The target is a DUF5659 domain-containing protein from Bacillota, and the binder is a 94-residue minibinder.

Target sequence: MKDSNFEKLQKLYEQGYRCIRYDDVKDEKMNIYLQNFDIEEKTKALEVLDFNEKVQVIDFINKNNLFK

Starting design, the first reference: MIKERYKRLFLRLKKKVEKAKNEKELEKVKKEVIKELKKVFEKVLKKVKDEKEREKAIRQFKMYVEALKEMPIGQTPALVNFVKFLYKVEAKNN

Backbone model:
């Protein structure tokens, strides 16, 4: 059983990772680059191919790009 | 009050970044934003008394600057995370 890309992203955020940028490639994979500034780790990449998952992930990233 | 100041700072800087229409304008705005955030960081860093905490904050600041430099047109996740970092450092040492 594998986690969806959305579940993987949520788990990374729980661990302290944050998206710093993503590629917006319409008909190809979307790469999401994450960094954990608290433990000073290098950028990780998450690949999303499924269109519905791309929508979920972007929505999640945008909701977390607010200063609340 | 600290949080609200940083919210206003973020919103103002986000608008500047979003006005950039091409890579040339974006790079110019990024340099201005980095310069402004550096001034904020220098003031906040004076409040950090622990030497190890200061050294870590400086390393983290450099990481946020590099992330901002790589931020593509139309996206601001590196910016919001940078401003949140500055807020957290000040709030912890207030």
């Amino acid at each position: 059983m594998k986690d969806s890309n959305f579940e993987k992203l949520q788990k990374l955020y729980e661990q302290g990772y944050r998206c710093i940028r993503y590629d917006d490639v319409k008909d190809e994979k979307m790469n999401i680059y994450l960094q954990n500034f608290d433990i000073e780790e290098k950028t990780k990449a998450l690949e999303v191919l499924d269109f519905n998952e791309k929508v979920q992930v972007i929505d999640f990233i945008n909701k977390n790009n607010l200063f609340k | 009050m600290i949080k609200e100041r940083y919210k206003r700072l973020f919103l103002r800087l986000k608008k500047k970044v979003e006005k950039a229409k091409n890579e040339k304008e974006l790079e110019k705005v990024k340099k201005e934003v980095i310069k402004e955030l550096k001034k904020v960081f220098e003031k906040v860093l004076k409040k950090v008394k622990d030497e190890k905490e200061r050294e870590k904050a400086i390393r983290q600041f450099k990481m946020y600057v590099e992330a901002l430099k790589e931020m593509p047109i139309g996206q601001t996740p590196a910016l919001v995370n940078f401003v949140k970092f500055l807020y957290k450092v000040e709030a912890k040492n207030n």

Every structure and binding effect described here is a computed prediction; none has been measured in a laboratory.

## Q75W

Might the Q75W variant be expected to bind the target more poorly than the reference? Yes, much poorer binding is predicted, so the reference keeps Q75. This residue sits in the loop before helix 4, where its side chain hydrogen-bonds to the backbone of the target's Y22 and rests against that residue. W75 cannot be placed with any confidence. Tryptophan is far bulkier and lacks glutamine's amide, so it probably cannot fill the same role.

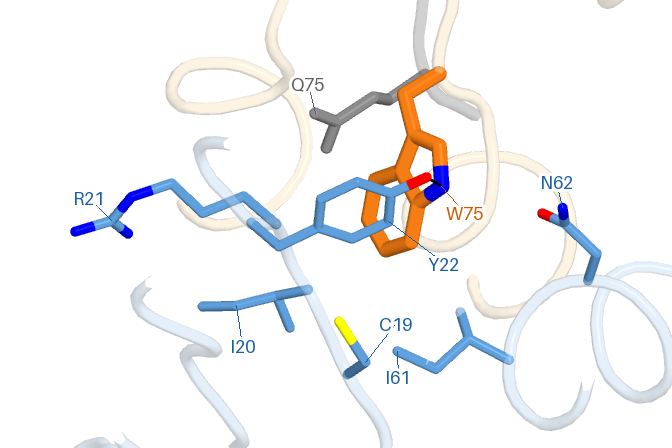
Close-up of Q75W with the target's C19, I20, R21, Y22, I61 and N62; the old side chain is gray, the new one orange and the target's residues blue. In every panel, a dashed line is a polar contact in that particular model; the discussion ignores those that don't recur across predictions.

## Q60A, Y64S, P77V and A78G

Estimate whether Q60A, Y64S, P77V and A78G together improve, impair or maintain binding. They likely impair it, and none is kept. On helix 3, Q60 hydrogen-bonds to the backbone of the target's F37, and Y64 packs against F37; A60 and S64 hardly reach it. On helix 4, V77 keeps P77's contacts with the target's C19 and I20 and adds N65, while G78 forms a backbone-to-backbone hydrogen bond with I20. The smaller side chains at 60 and 64 may cost more than helix 4 gains, but the four effects cannot be separated.

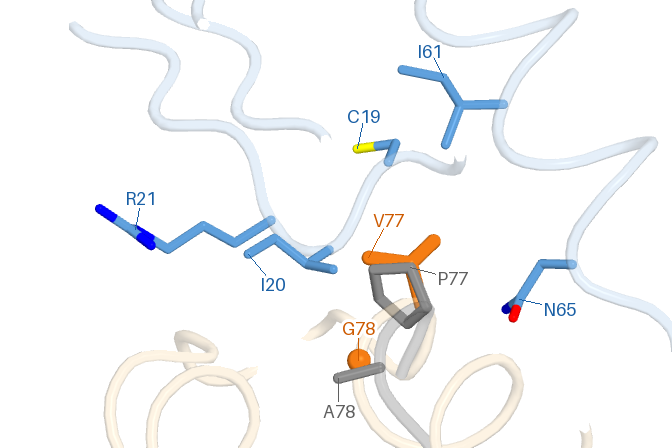
Close-up of P77V and A78G with the target's C19, I20, R21, I61 and N65.

## M1S and P77N

Does the double mutation M1S and P77N improve binding to the target? Yes, the prediction is better binding, and both mutations enter the reference. Residue 1, at the binder's start, has no steady contact with the target before or after. On helix 4, N77 keeps P77's packing on the target's C19 and I20, and adds packing and a hydrogen bond to N65. Q60 also gains a hydrogen bond to the target's D38, although K56 loses its own to the D38 backbone. A polar side chain beside the polar N65 is a plausible reason for the gain, though M1S is not tested apart.

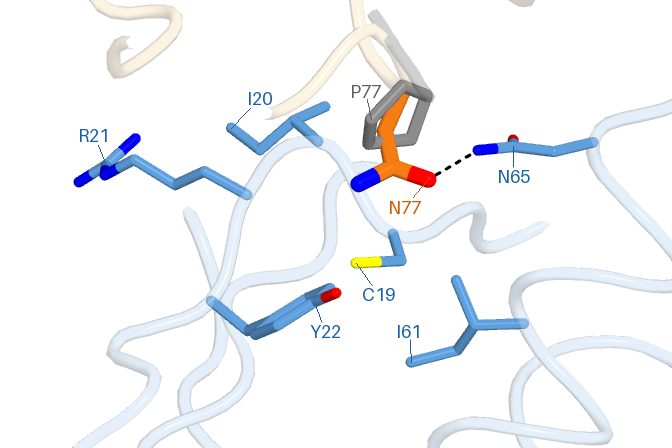
Close-up of P77N with the target's C19, I20, R21, Y22, I61 and N65.

## N77S and A78I

What's the predicted binding outcome of N77S with A78I? A reduction, so N77 and A78 stay. Both positions are on helix 4. S77 keeps the hydrogen bond to the target's N65 but loses the packing on C19, I20 and N65, perhaps because serine is smaller. I78 does the opposite, turning A78's slight touch on I20 into packing on I20 and F37. Nearby, N81 gives up its hydrogen bond to the C19 backbone and packs on R18 instead. The pair is tested only together, so the blame cannot be divided.

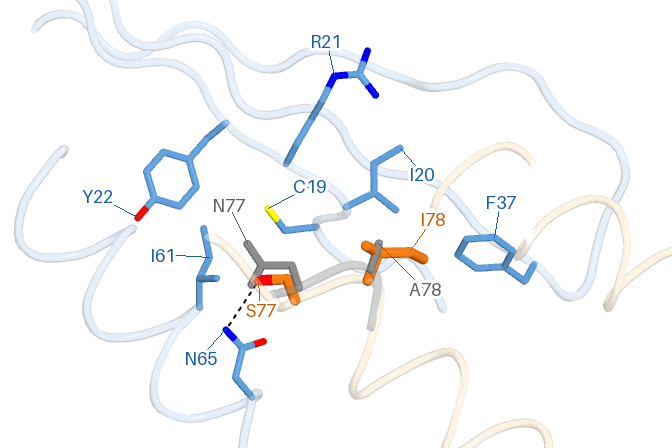
Close-up of N77S and A78I with the target's C19, I20, R21, Y22, F37, I61 and N65.

## A67G and V80I

When comparing with the reference, has the version with A67G and V80I improved binding to the target? No, binding is predicted to decline sharply, and neither mutation is kept. A67, on helix 3, packs against the target's I20 and F37; G67 has no side chain to do so and makes no steady contact. On helix 4, I80 keeps V80's contact with N65 and adds F67. The contacts point toward the glycine as the problem, but no variant isolates it.

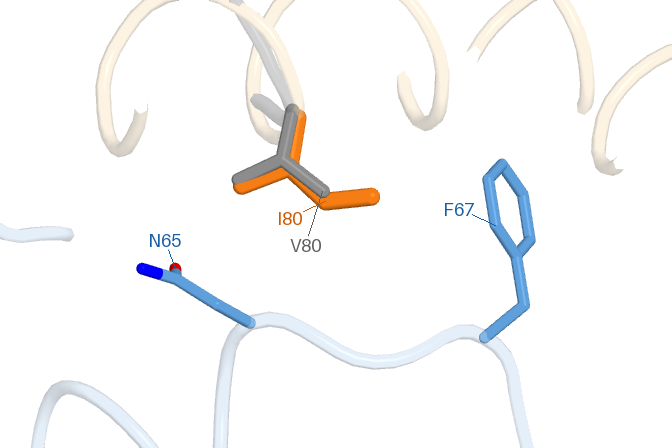
Close-up of V80I with the target's N65 and F67.

## Q60E and K84R

Might the variant with Q60E and K84R be expected to bind the target more poorly? Yes, poorer binding is expected, and the reference is unchanged. On helix 3, Q60 hydrogen-bonds to the target's D38 and the F37 backbone; E60 loses both and brings a negative charge near the negative D38. On helix 4, K84 packs on F67 and hydrogen-bonds to the backbones of N64 and L66. R84 swaps these for packing on L66 and K68 and a hydrogen bond to the K68 backbone, close to the positive R18. Like charges probably repel at both places, though the two effects remain mixed.

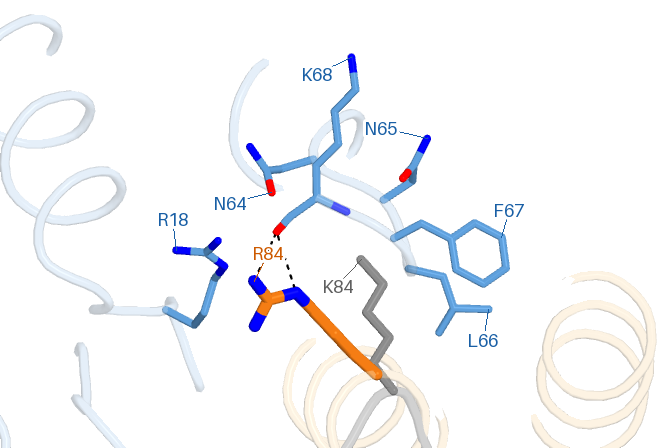
Close-up of K84R with the target's R18, N64, N65, L66, F67 and K68.

## K7L and P72D

Estimate whether K7L with P72D improves, impairs or maintains binding. It likely impairs it badly, so neither mutation is adopted. On helix 1, L7 packs on the target's F67 just as K7 does. In the loop after helix 3, P72 packs on R21, but D72 loses that contact and lies near the target's D23. Repulsion between the two negative charges may contribute, but these contacts alone do not account for so large a drop.

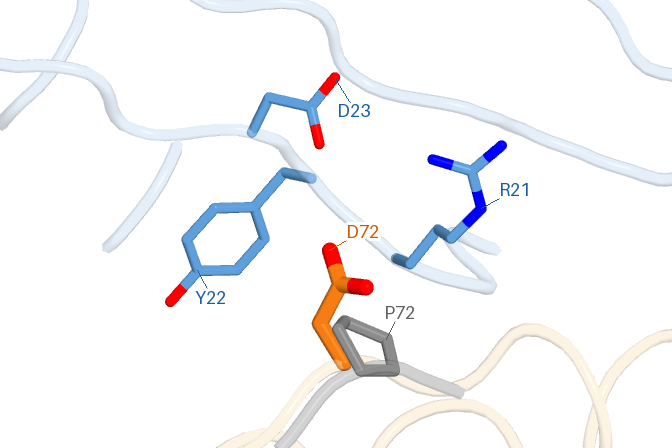
Close-up of P72D with the target's R21, Y22 and D23.

## R59D and V83I

Does the pair R59D and V83I improve binding to the target? No, it is predicted to make binding worse, and the reference stands. R59, on helix 3, forms a salt bridge with the target's E40. D59 makes no steady contact, as expected when a negative side chain replaces the positive partner of a negative one. On helix 4, I83 packs on F67 just as V83 does. The lost salt bridge is the clearest change, but the mutations are not tested separately.

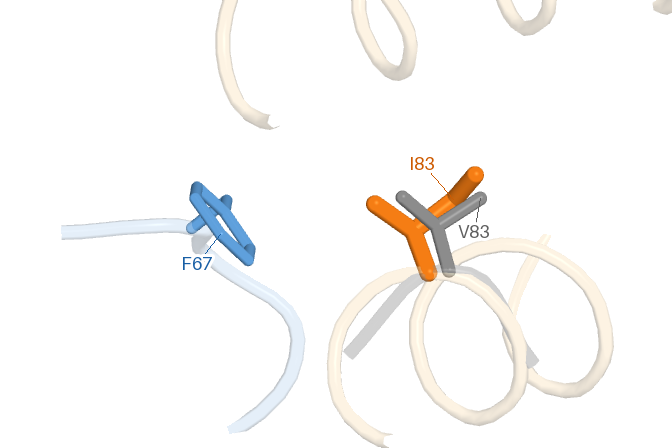
Close-up of V83I with the target's F67.

## N81L

What's the predicted binding outcome of N81L? An improvement, and L81 joins the reference. On helix 4, N81 hydrogen-bonds to the backbone of the target's C19. L81 gives that up and packs on R18 and I20 instead. Elsewhere, the binder's E70 gains packing on R21, while N77 loses its contact with C19. As this is a single mutation, the gain belongs to it: leucine's greasy side chain against I20 seems worth more here than the hydrogen bond.

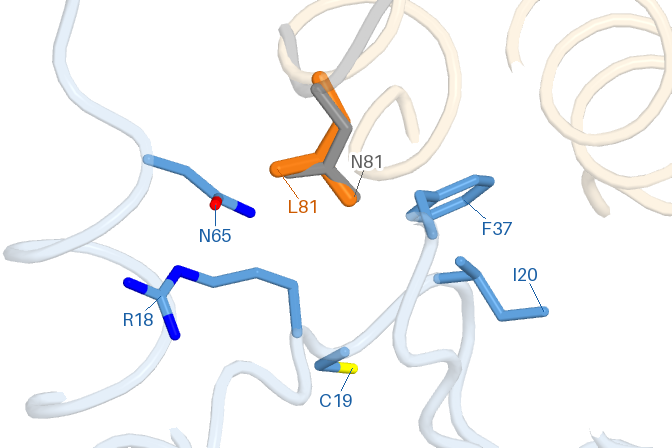
Close-up of N81L with the target's R18, C19, I20, F37 and N65.

## Y6M, K7R, A67M and N77L

When comparing with the reference, has the version with Y6M, K7R, A67M and N77L improved binding to the target? No, binding is predicted to decline, and all four are dropped. On helix 1, M6 and R7 still pack on the target's F67. On helix 3, M67 still meets I20 and F37. On helix 4, L77 keeps N77's contact with I20 and adds Y22, I61 and N65. The contacts therefore do not explain the result. A longer side chain in place of the small A67 might crowd the interface, but that is only a guess.

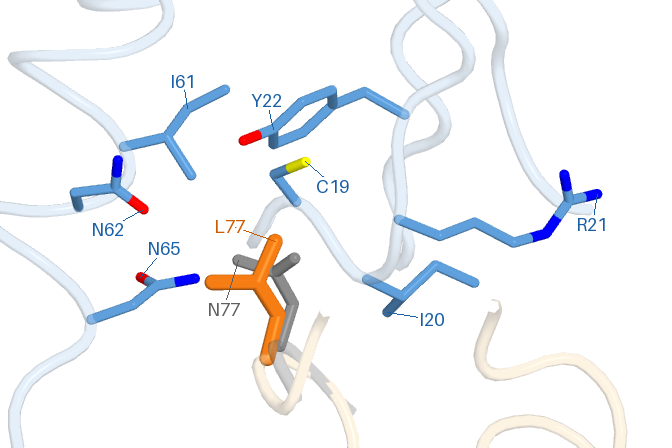
Close-up of N77L with the target's C19, I20, R21, Y22, I61, N62 and N65.

## I2A

Might the I2A variant be expected to bind the target more poorly? No, binding should be about the same, and the reference keeps I2. This residue is near the start of helix 1, and neither isoleucine nor alanine has a steady contact with the target. Y87, on helix 4, loses its packing on the target's F67 in this model, with no clear predicted cost. A side chain away from the interface probably has little direct influence.

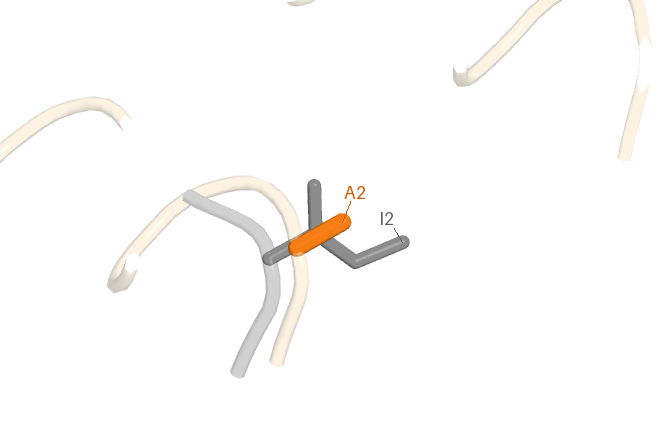
Close-up of I2A, with no target residue close enough to be drawn.

## I73L

Estimate whether I73L improves, impairs or maintains binding. It likely maintains it, and I73 stays. The residue lies in the loop between helices 3 and 4, without steady target contact in either form. Leucine and isoleucine are also alike in size and greasiness, so little change is unsurprising.

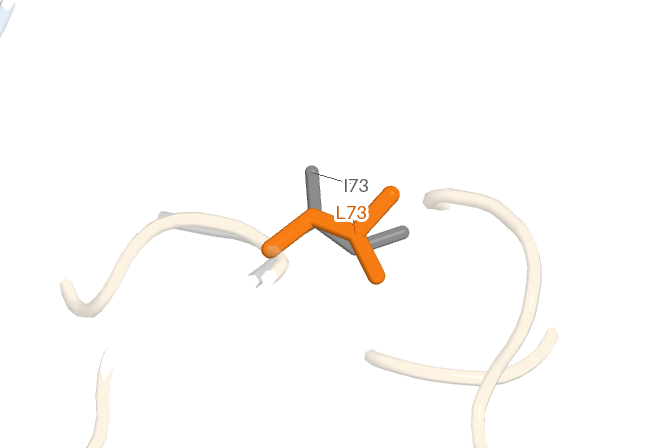
Close-up of I73L, with no target residue close enough to be drawn.

## F10R, A67L, L81F and K84I

Does the set F10R, A67L, L81F and K84I improve binding to the target? No, it is predicted to make binding much worse, and the reference is untouched. On helix 1, R10 hardly meets the target's F67, on which F10 packs. On helix 3, L67 keeps I20 but loses F37. On helix 4, F81 keeps R18 and I20 and adds F37 and F67, while I84 keeps F67 but loses K84's hydrogen bonds to the backbones of N64 and L66. Isoleucine's side chain cannot hydrogen-bond, which may be part of the cost, but four mutations share the result.

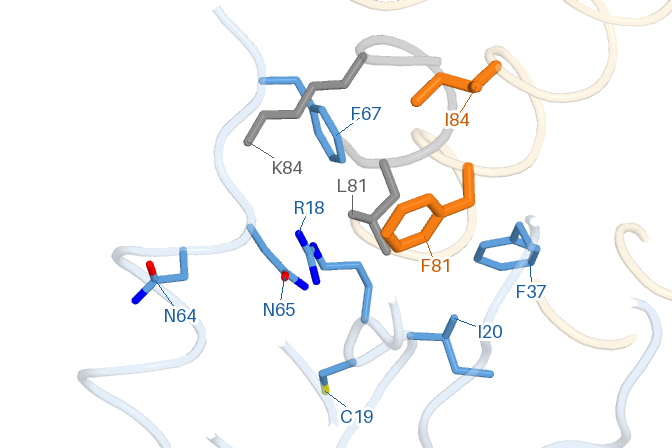
Close-up of L81F and K84I with the target's R18, C19, I20, F37, N64, N65 and F67.

## F10L, V29A, E66D and N77I

What's the predicted binding outcome of F10L, V29A, E66D and N77I together? An improvement, and all four enter the reference. On helix 1, L10 still packs on the target's F67. Positions 29 (helix 2) and 66 (helix 3) have no steady target contact before or after. On helix 4, N77 packs only on I20, whereas I77 also covers C19, Y22 and N65, and its backbone hydrogen-bonds to N65. E70 loses its salt bridge with R21. Greater greasy contact at 77 is a likely contributor, but not a proven one.

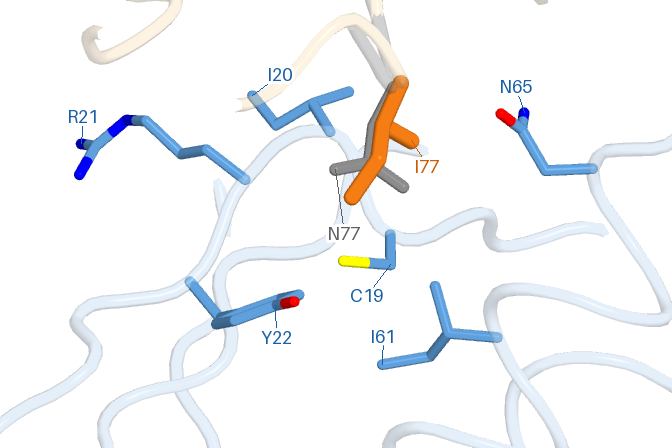
Close-up of N77I with the target's C19, I20, R21, Y22, I61 and N65.

## K69E and I77L

When comparing with the reference, has the version with K69E and I77L improved binding to the target? No, binding is predicted to be on a par, and neither mutation is carried forward. Residue 69, on helix 3, has no steady target contact in either form. On helix 4, L77 keeps all of I77's contacts, including the backbone hydrogen bond to the target's N65, and adds I61. K84 loses its hydrogen bond to the N64 backbone. Two greasy side chains of equal size probably serve similarly at 77.

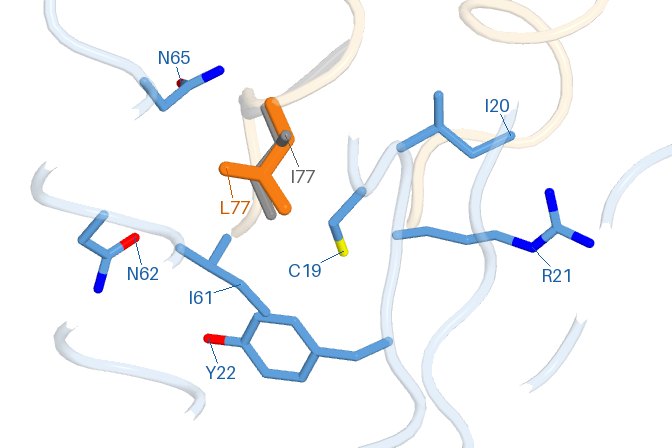
Close-up of I77L with the target's C19, I20, R21, Y22, I61, N62 and N65.

## V80Y

Might the V80Y variant be expected to bind the target more poorly? Yes, poorer binding is expected, and V80 stays. On helix 4, V80 packs on the target's N65. Y80 keeps that, adds L66 and F67, and hydrogen-bonds to the N64 backbone. Its neighbours lose out, however: I77 its backbone hydrogen bond to N65, V83 its packing on F67, and K84 its hydrogen bond to the N64 backbone. The larger side chain may disturb contacts that were already working.

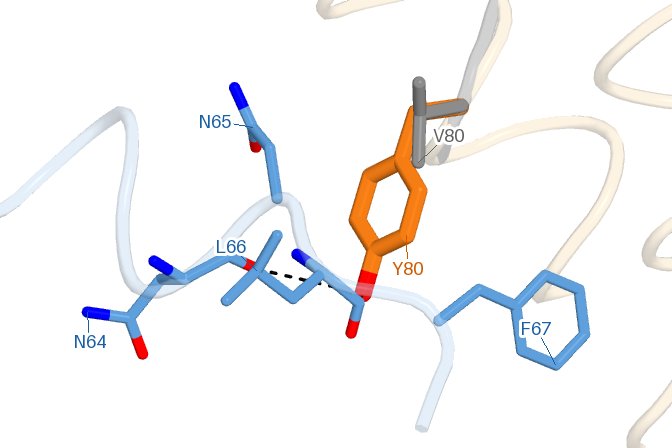
Close-up of V80Y with the target's N64, N65, L66 and F67.

## Y6W and V83T

Estimate whether Y6W with V83T improves, impairs or maintains binding. It likely maintains it, so the reference does not change. W6, on helix 1, and T83, on helix 4, both still pack on the target's F67. K84 gains packing on L66 but loses its hydrogen bond to the N64 backbone. Tryptophan is aromatic like tyrosine, and threonine is close to valine in size, which fits the small effect.

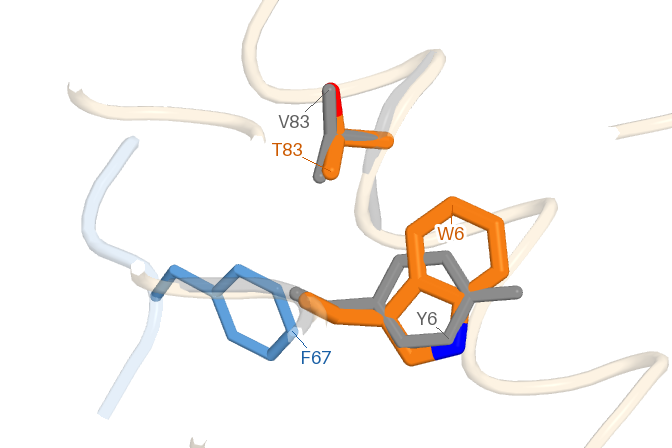
Close-up of Y6W and V83T with the target's F67.

## The best design

Which design is predicted to bind best? The one carrying M1S, F10L, V29A, E66D, P77I and N81L, which is expected to bind far better than the starting design.

Best design: SIKERYKRLLLRLKKKVEKAKNEKELEKAKKEVIKELKKVFEKVLKKVKDEKEREKAIRQFKMYVDALKEMPIGQTIALVLFVKFLYKVEAKNN

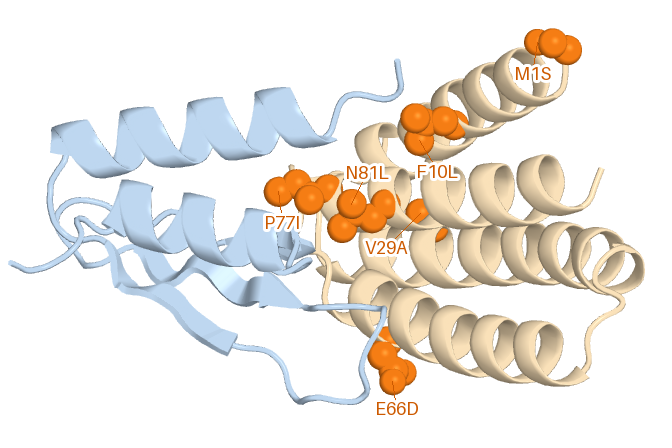
The whole final complex, target pale blue and binder pale orange, with the side chains that differ from the start as orange spheres.

## What does this target want from a binder?

The predictions favor greasy side chains on helix 4 facing the target's C19, I20 and Y22. L81 has the clearest support, since it is tested alone. At 77, isoleucine and leucine look interchangeable, though leucine also appears in one weaker set.

Around the target's F67, they favor a cluster of Y6, K7, L10, V83, K84 and Y87. Tryptophan at 6 and threonine at 83 seem tolerable.

Some positions call for a particular fit. Q75 suits the Y22 backbone, and tryptophan there is strongly disfavored. V80 is better than the larger tyrosine. A67 is best left alone: glycine, methionine and leucine all appear in weaker designs, though never by themselves. The same caution applies to Q60 and K84, whose hydrogen bonds disappear or move in weaker sets.

Charge matters too. R59 suits the target's E40, while negative side chains near D23, D38 or E40 are best avoided, though each was tried only in company. Finally, more contacts do not guarantee a better prediction, as V80Y shows.